The target is a STAS domain-containing protein from Bacillaceae, possibly a single domain of it.

Target sequence: MNLSTKQEMCFFYHPSSGKDLFINMGHTRLYGKSLNIEASSQFGTMKVVLAGHLGTSTIEKMDEFLLKYKSHFKNCKDISIDISKLDFINQFGVAALVDLVCLLKHEGLEVSIRRSENKADQVLRKAGFYEWLQEN

Starting minibinder sequence: SKQELERLRNALLEEMVALVRAARNRLKYDKTLSQRERQETIDNSARIGDEDVGMIQRVKAAIAAA

In silico complex, binder last:
């Protein structure tokens, strides 16, 4: 009998934290790879934290996040994508981030990246992602 | 010119994204692919992506030298 795979579910924190919404979307580890997506919003600003592995086996979690919470983006003016906890990204992950940025800008949001000097930042820098972001 | 190089840099990134998107769509929707064909699709996408990044890096170096 196989145990079913389970994703972490989103939940609210109490309003005393000053947040309107909190989302945590985990991904079941497959071959030791996982992506965790945490999102919160306050007064029209959304913060999205990407943690773990963003690549070929985990980018579907990004798609699920977008489909599930698209309506919450409409209530925001700004979004900050924090990659400081991202351990790995490949070209599938870079493409997923480009697609995410394009979708969010199409919805009228201002998009920024909270950077850290990590391997994911190095990959994005080498791909010209930050220059593209500033010019598009 | 510097501006032409900047346009090329962005175009190379967008090309890589388009190729990756096509590969991802094939892997997701083409149910006739054998396991070997799936692996070839992933490997080819990775190879082309690495070539695109290499070209982007050279273009960025040229921009910095201008």

All structures and binding effects were predicted in silico rather than measured.

The first variant combined binder mutations L13A, I56M and K60H. Leu13 had packed on the target's Trp132 and Ile56 on its Ala127, while Lys60 bonded to its Glu131 and Arg125 backbone. Versus the starting design, the variant was predicted to bind far worse. No reliable pose emerged; shrinking Leu13 may have left a hydrophobic gap, though its share was not isolated.

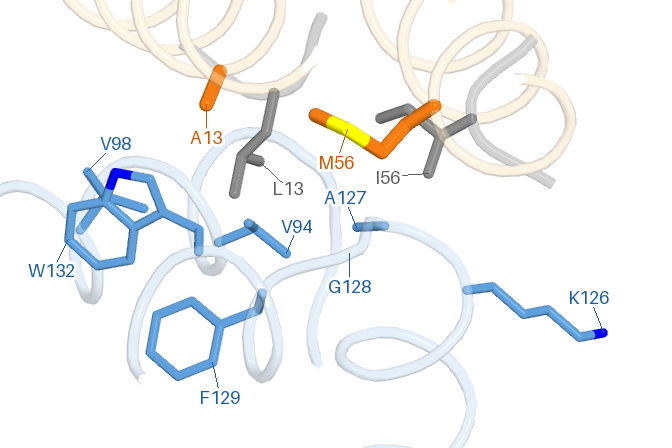
L13A and I56M near the target's Trp132 and Ala127, with old side chains gray, new ones orange and target residues blue. Dashes in these pictures mark polar contacts in a single prediction; the discussion ignores those that don't recur across predictions.

With the start still the working design, E6K, R21T and K60M came next. Glu6 had sat near the target's like-charged Glu135, while Arg21 and Lys60 formed salt bridges with its Asp99 and Glu131. This variant was a stronger predicted binder and became the working design. Lys6 paired with the target's Glu135, Thr21 hydrogen-bonded to its Asp99, and Met60 packed on its Gly128. Relief of charge repulsion plausibly helped, but any of the mutations could have contributed.

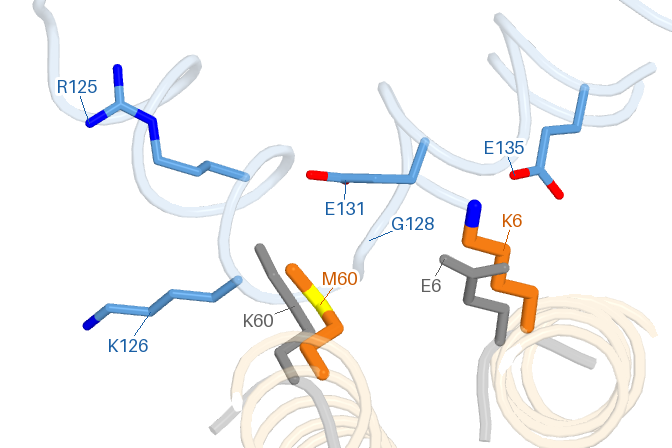
K60M and E6K with the target's Gly128, Glu131 and Glu135.

E14P, M16R and K28R altered the binder's first helix. Glu14 had packed against and hydrogen-bonded to the target's Trp132, Met16 touched its Val94, and Lys28 grazed its Glu60 and Asp63. The computed effect on binding was strongly unfavorable, with no dependable pose. Proline may have disrupted the helix, and arginine may have suited the nonpolar neighbor poorly.

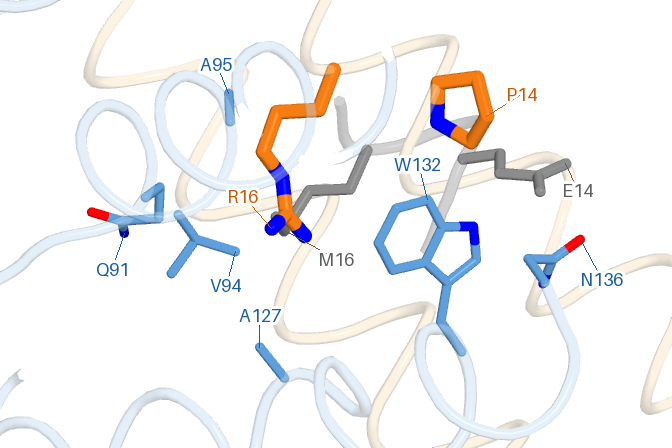
M16R and E14P near the target's Val94 and Trp132.

I42A shortened a second-helix residue that rested on the target's Thr56. Versus the working design, it was predicted to bind worse. Ala42 only brushed the target's Phe92, suggesting a loss of useful bulk that a new hydrogen bond from the binder's Asp50 to the target's Gln91 did not offset.

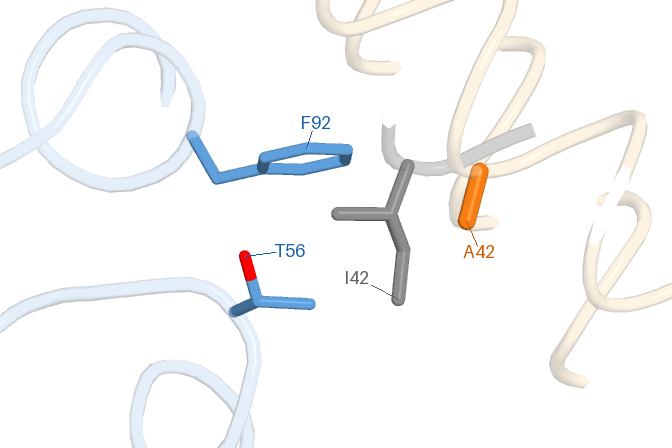
I42A with the target's Thr56 and Phe92.

Q35E added a charge where the binder skimmed the target's Asn2. The variant was a roughly equivalent binder in the model and was not kept. Glu35 made no lasting contact, as befits a peripheral position.

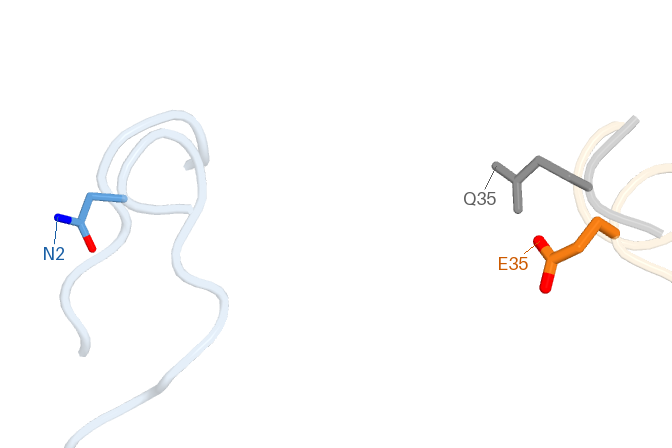
Q35E with the target's Asn2.

A23V enlarged a first-helix residue just within reach of the target's Phe92. Its predicted effect was unfavorable. Val23 packed on that ring, and the binder's Met16 and Ser45 gained contacts with the target's Gln91, so the contacts did not explain the decline.

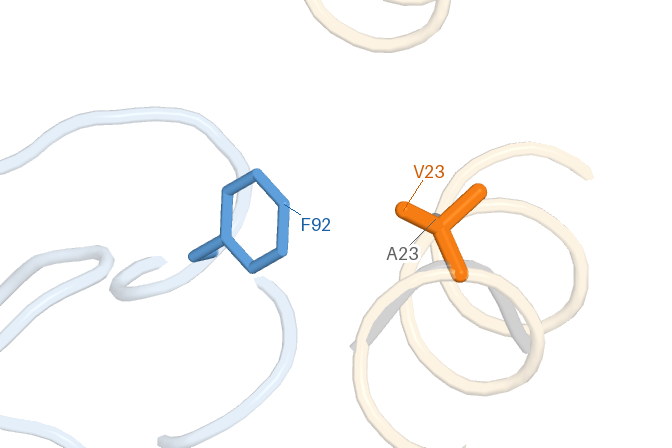
A23V with the target's Phe92.

K6E, R9M and I56M were tried together. Lys6 and Arg9 had formed salt bridges with the target's Glu135, Arg9 also lay against its Glu131, and Ile56 touched its Ala127. Against the working design, binding was predicted to be far worse, and no pose was trustworthy. Removing positive charge beside the target's glutamates was a likely cause, although I56M had also been in the first variant.

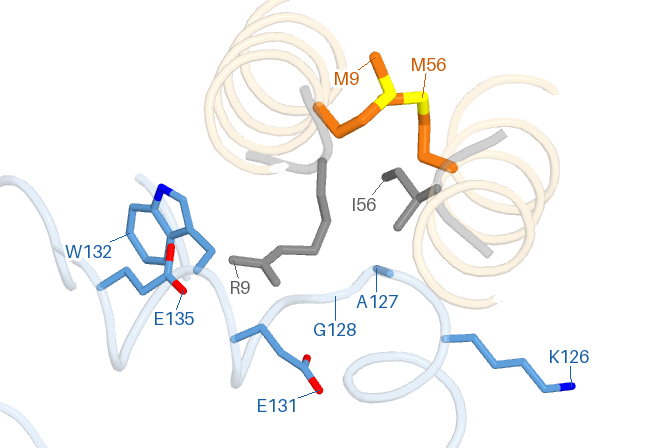
R9M and I56M, laid onto the earlier design's pose, near the target's Ala127, Glu131 and Glu135.

K6Q, R9I and I42V replaced the same basic residues and trimmed the isoleucine lying on the target's Thr56. This variant was a much weaker predicted binder. Gln6 packed on the target's Glu135, Ile9 on its Gly128 and Glu131, and Val42 on its Thr56 and Phe92. The salt bridges were gone, as were contacts from the binder's Thr21 and Met60. Packing apparently could not replace charge pairing at this acidic patch.

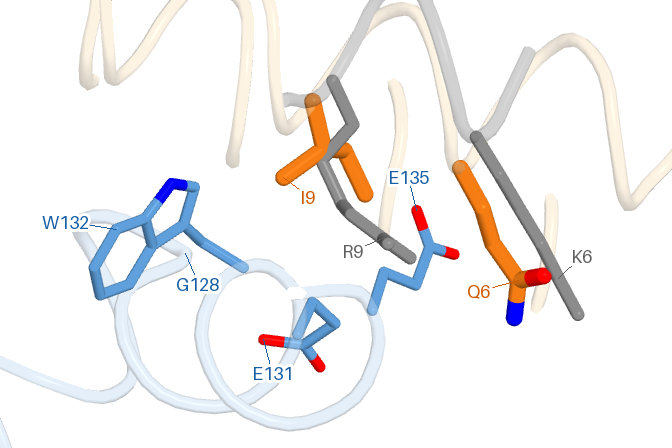
R9I and K6Q with the target's Gly128, Glu131 and Glu135.

V20I lengthened a first-helix side chain nestled against the target's Gln91, Phe92 and Ala95. Its computed effect was essentially null, and valine stayed. Ile20 touched the same residues, suggesting that either branched side chain fitted.

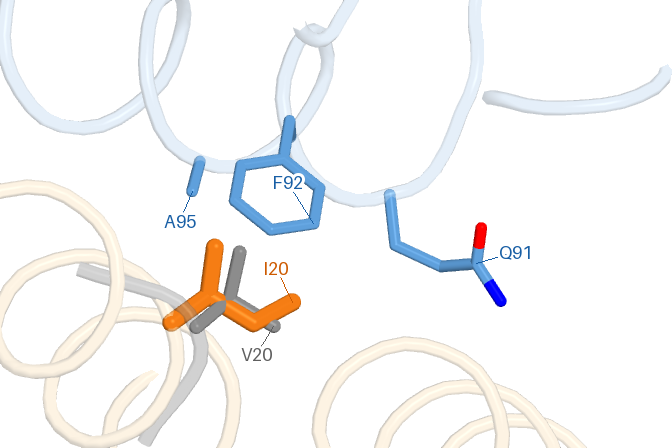
V20I with the target's Gln91, Phe92 and Ala95.

G49F put an aromatic ring at a second-helix position that had made no stable target contact. Versus the working design, it was predicted to bind better, and it was carried forward. Phe49 packed on the target's Gln91, Val94 and Val123, while the binder's Ser45 and Ile42 backbone gained hydrogen bonds to that glutamine. The binder's Met16 lost touch with the target's Val94. The ring probably covered a largely nonpolar surface that glycine could not reach, and replacing glycine may also have steadied the helix.

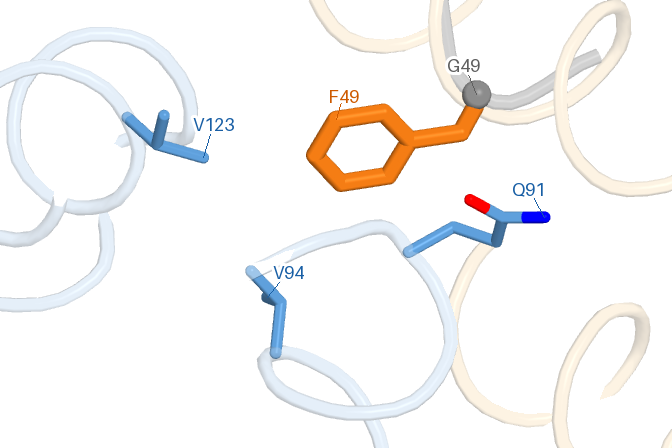
G49F with the target's Gln91, Val94 and Val123.

E14H replaced the glutamate that leaned on and hydrogen-bonded to the target's Trp132. The variant was about as strong a predicted binder as the working design and was set aside. His14 preserved both interactions, so a negative charge seemed unnecessary there.

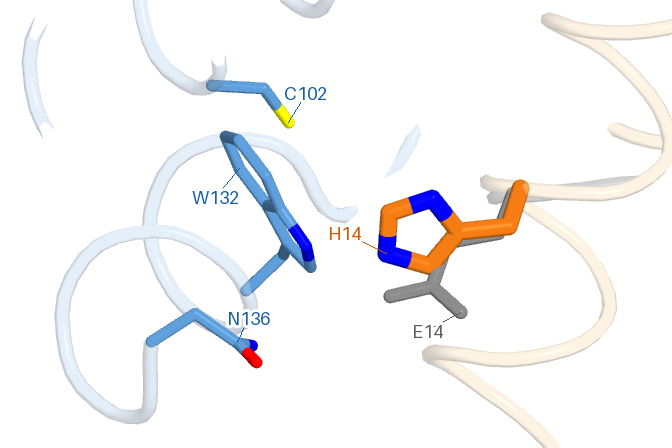
E14H with the target's Trp132 and Asn136.

N10G removed a side chain that packed on the target's Trp132 and hydrogen-bonded to its Glu135. The modelled effect was negligible, and asparagine stayed. Gly10 scarcely reached the tryptophan, implying that the original contacts contributed little.

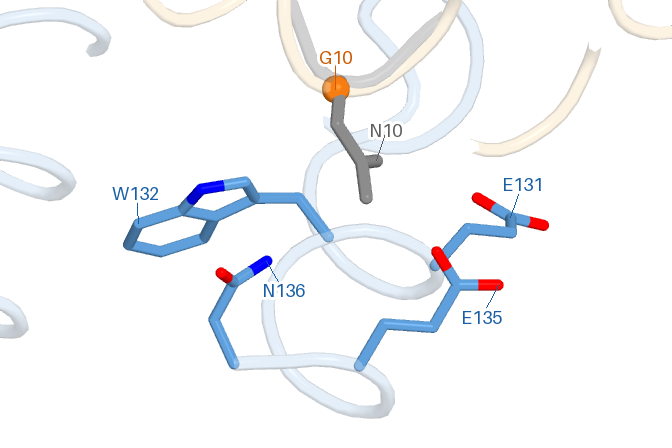
N10G with the target's Trp132 and Glu135.

R24H, I42T and S45A changed residues surrounding the target's Phe92. Arg24 had also contacted the target's Ile59 and Asp63, Ile42 its Thr56 and Gln91, and Ser45 its Gln91. Versus the working design, the variant was predicted to bind about equally well and was not adopted. His24 kept its packing but lost the salt bridge, Thr42 retained only the backbone hydrogen bond, and Ala45 kept only its packing. This region seemed tolerant, leaving it doubtful that lost packing alone explained the I42A result.

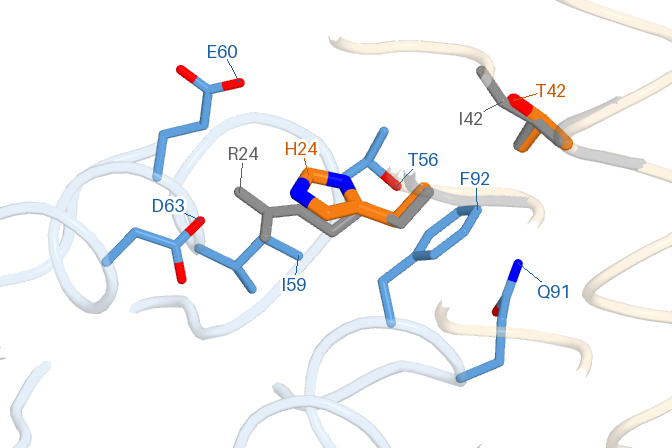
R24H and I42T with the target's Thr56, Ile59, Asp63 and Phe92.

L13S, V20Y and F49L altered the binder's hydrophobic face. Leu13 had packed on the target's Val98 and Trp132, Val20 on its Gln91, Phe92 and Ala95, and Phe49 on its Gln91, Val94 and Val123. The variant was a far weaker predicted binder, with no credible pose. Serine and leucine may have underfilled their sites, while tyrosine may have crowded its own.

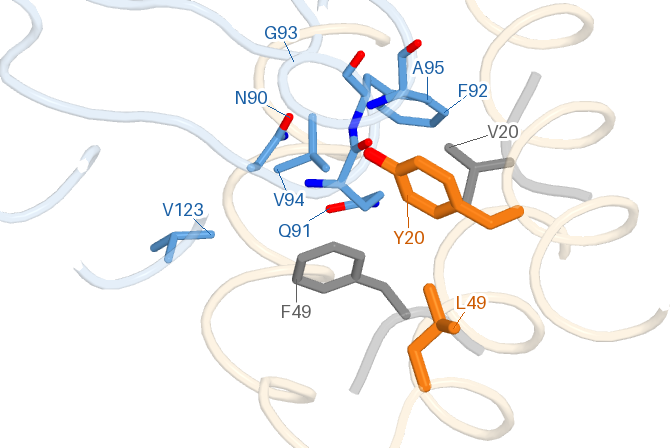
F49L and V20Y, laid onto the earlier design's pose, near the target's Gln91, Phe92, Val94 and Ala95.

E14D shortened the acidic side chain beside the target's Trp132. Its computed effect was roughly null, and glutamate was retained. Asp14 kept the hydrogen bond without the packing, which suggested that the packing was dispensable.

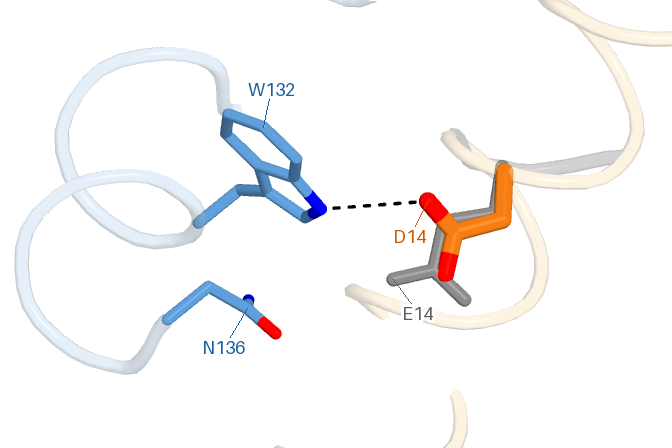
E14D with the target's Trp132 and Asn136.

E14R, F49M and V53L came next. Glu14 had engaged the target's Trp132, Phe49 its Gln91, Val94 and Val123, and Val53 its Lys126 and Ala127. Against the working design, binding was predicted to be worse. Arg14 had no persistent contact, Met49 shifted to the target's Gln91 and Phe92, and Leu53 touched its Gln91 and Ala127. Uncovering the target's valines and losing the hydrogen bond to its tryptophan could both have mattered.

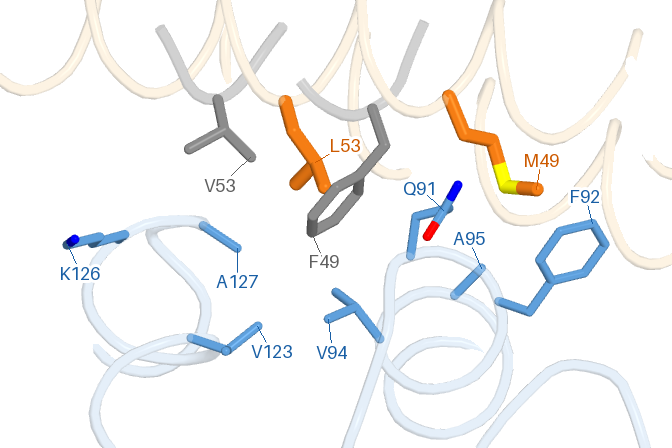
F49M and V53L with the target's Gln91, Phe92, Val94, Val123 and Ala127.

L13K, F49W and V53A changed the binder's contacts with the target's Val98 and Trp132, its Val94 patch, and its Lys126 and Ala127, respectively. The variant was a much weaker binder in the model. Lys13 lost the target's Val98, Trp49 reached its Ala127 in place of Val123, and Ala53 kept only its Lys126. The binder's Glu14 also lost its hydrogen bond. A charge on a hydrophobic surface was a plausible culprit: every variant replacing Leu13 fared far worse, though always with other mutations.

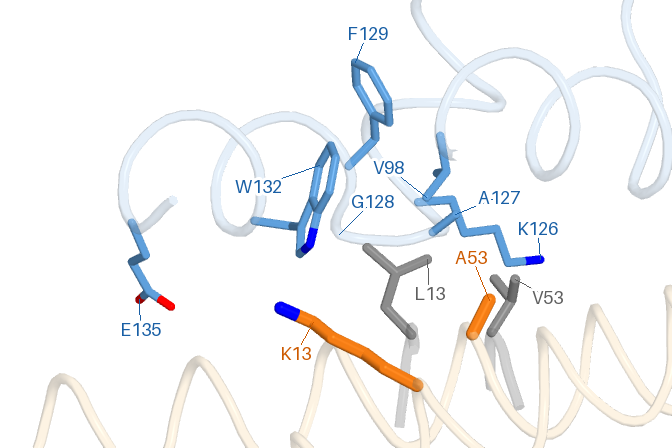
L13K and V53A with the target's Val98, Trp132, Lys126 and Ala127.

A46S added a hydroxyl to a second-helix residue in faint contact with the target's Gln91. The predicted effect was about neutral, and alanine stayed. Ser46 remained just as marginal, apparently finding no useful partner.

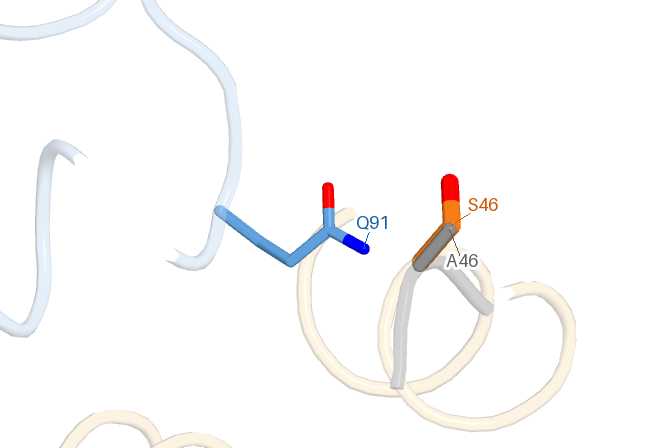
A46S with the target's Gln91.

The best design overall carried E6K, R21T, G49F and K60M. It was predicted to bind far better than the start, with a confidently modelled interface.

Final sequence: SKQELKRLRNALLEEMVALVTAARNRLKYDKTLSQRERQETIDNSARIFDEDVGMIQRVMAAIAAA

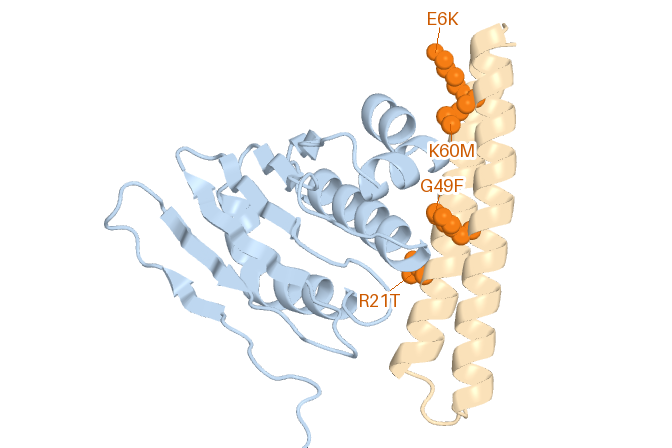
The final complex, with the target pale blue, the binder pale orange and side chains that differ from the start as orange spheres.

The predictions favored a hydrophobic center with well-matched side chain sizes. The clearest evidence was for phenylalanine at binder position 49, over the target's Gln91, Val94 and Val123. The binder's Leu13 covered the target's Val98 and Trp132, and its Val17 lay on the target's Ala95 and Val98. Binder position 20 accepted valine or isoleucine, while the binder's Val53, Ile56 and Met60 lined the target's Lys126 to Gly128.

At the rim, the predictions favored positive charge facing the target's Glu131 and Glu135, supplied by the binder's Arg9 and perhaps Lys6, whose salt bridge came and went. The binder's Thr21 offered a hydrogen bond to the target's Asp99, and binder position 14 accepted glutamate, aspartate or histidine beside the target's Trp132. Valine at binder position 23 and alanine at 42 were individually disfavored. Combined mutations also argued, less directly, against small or polar residues at 13, proline at 14, tyrosine at 20, methionine at 56, and stripping the positive charges from 6 and 9.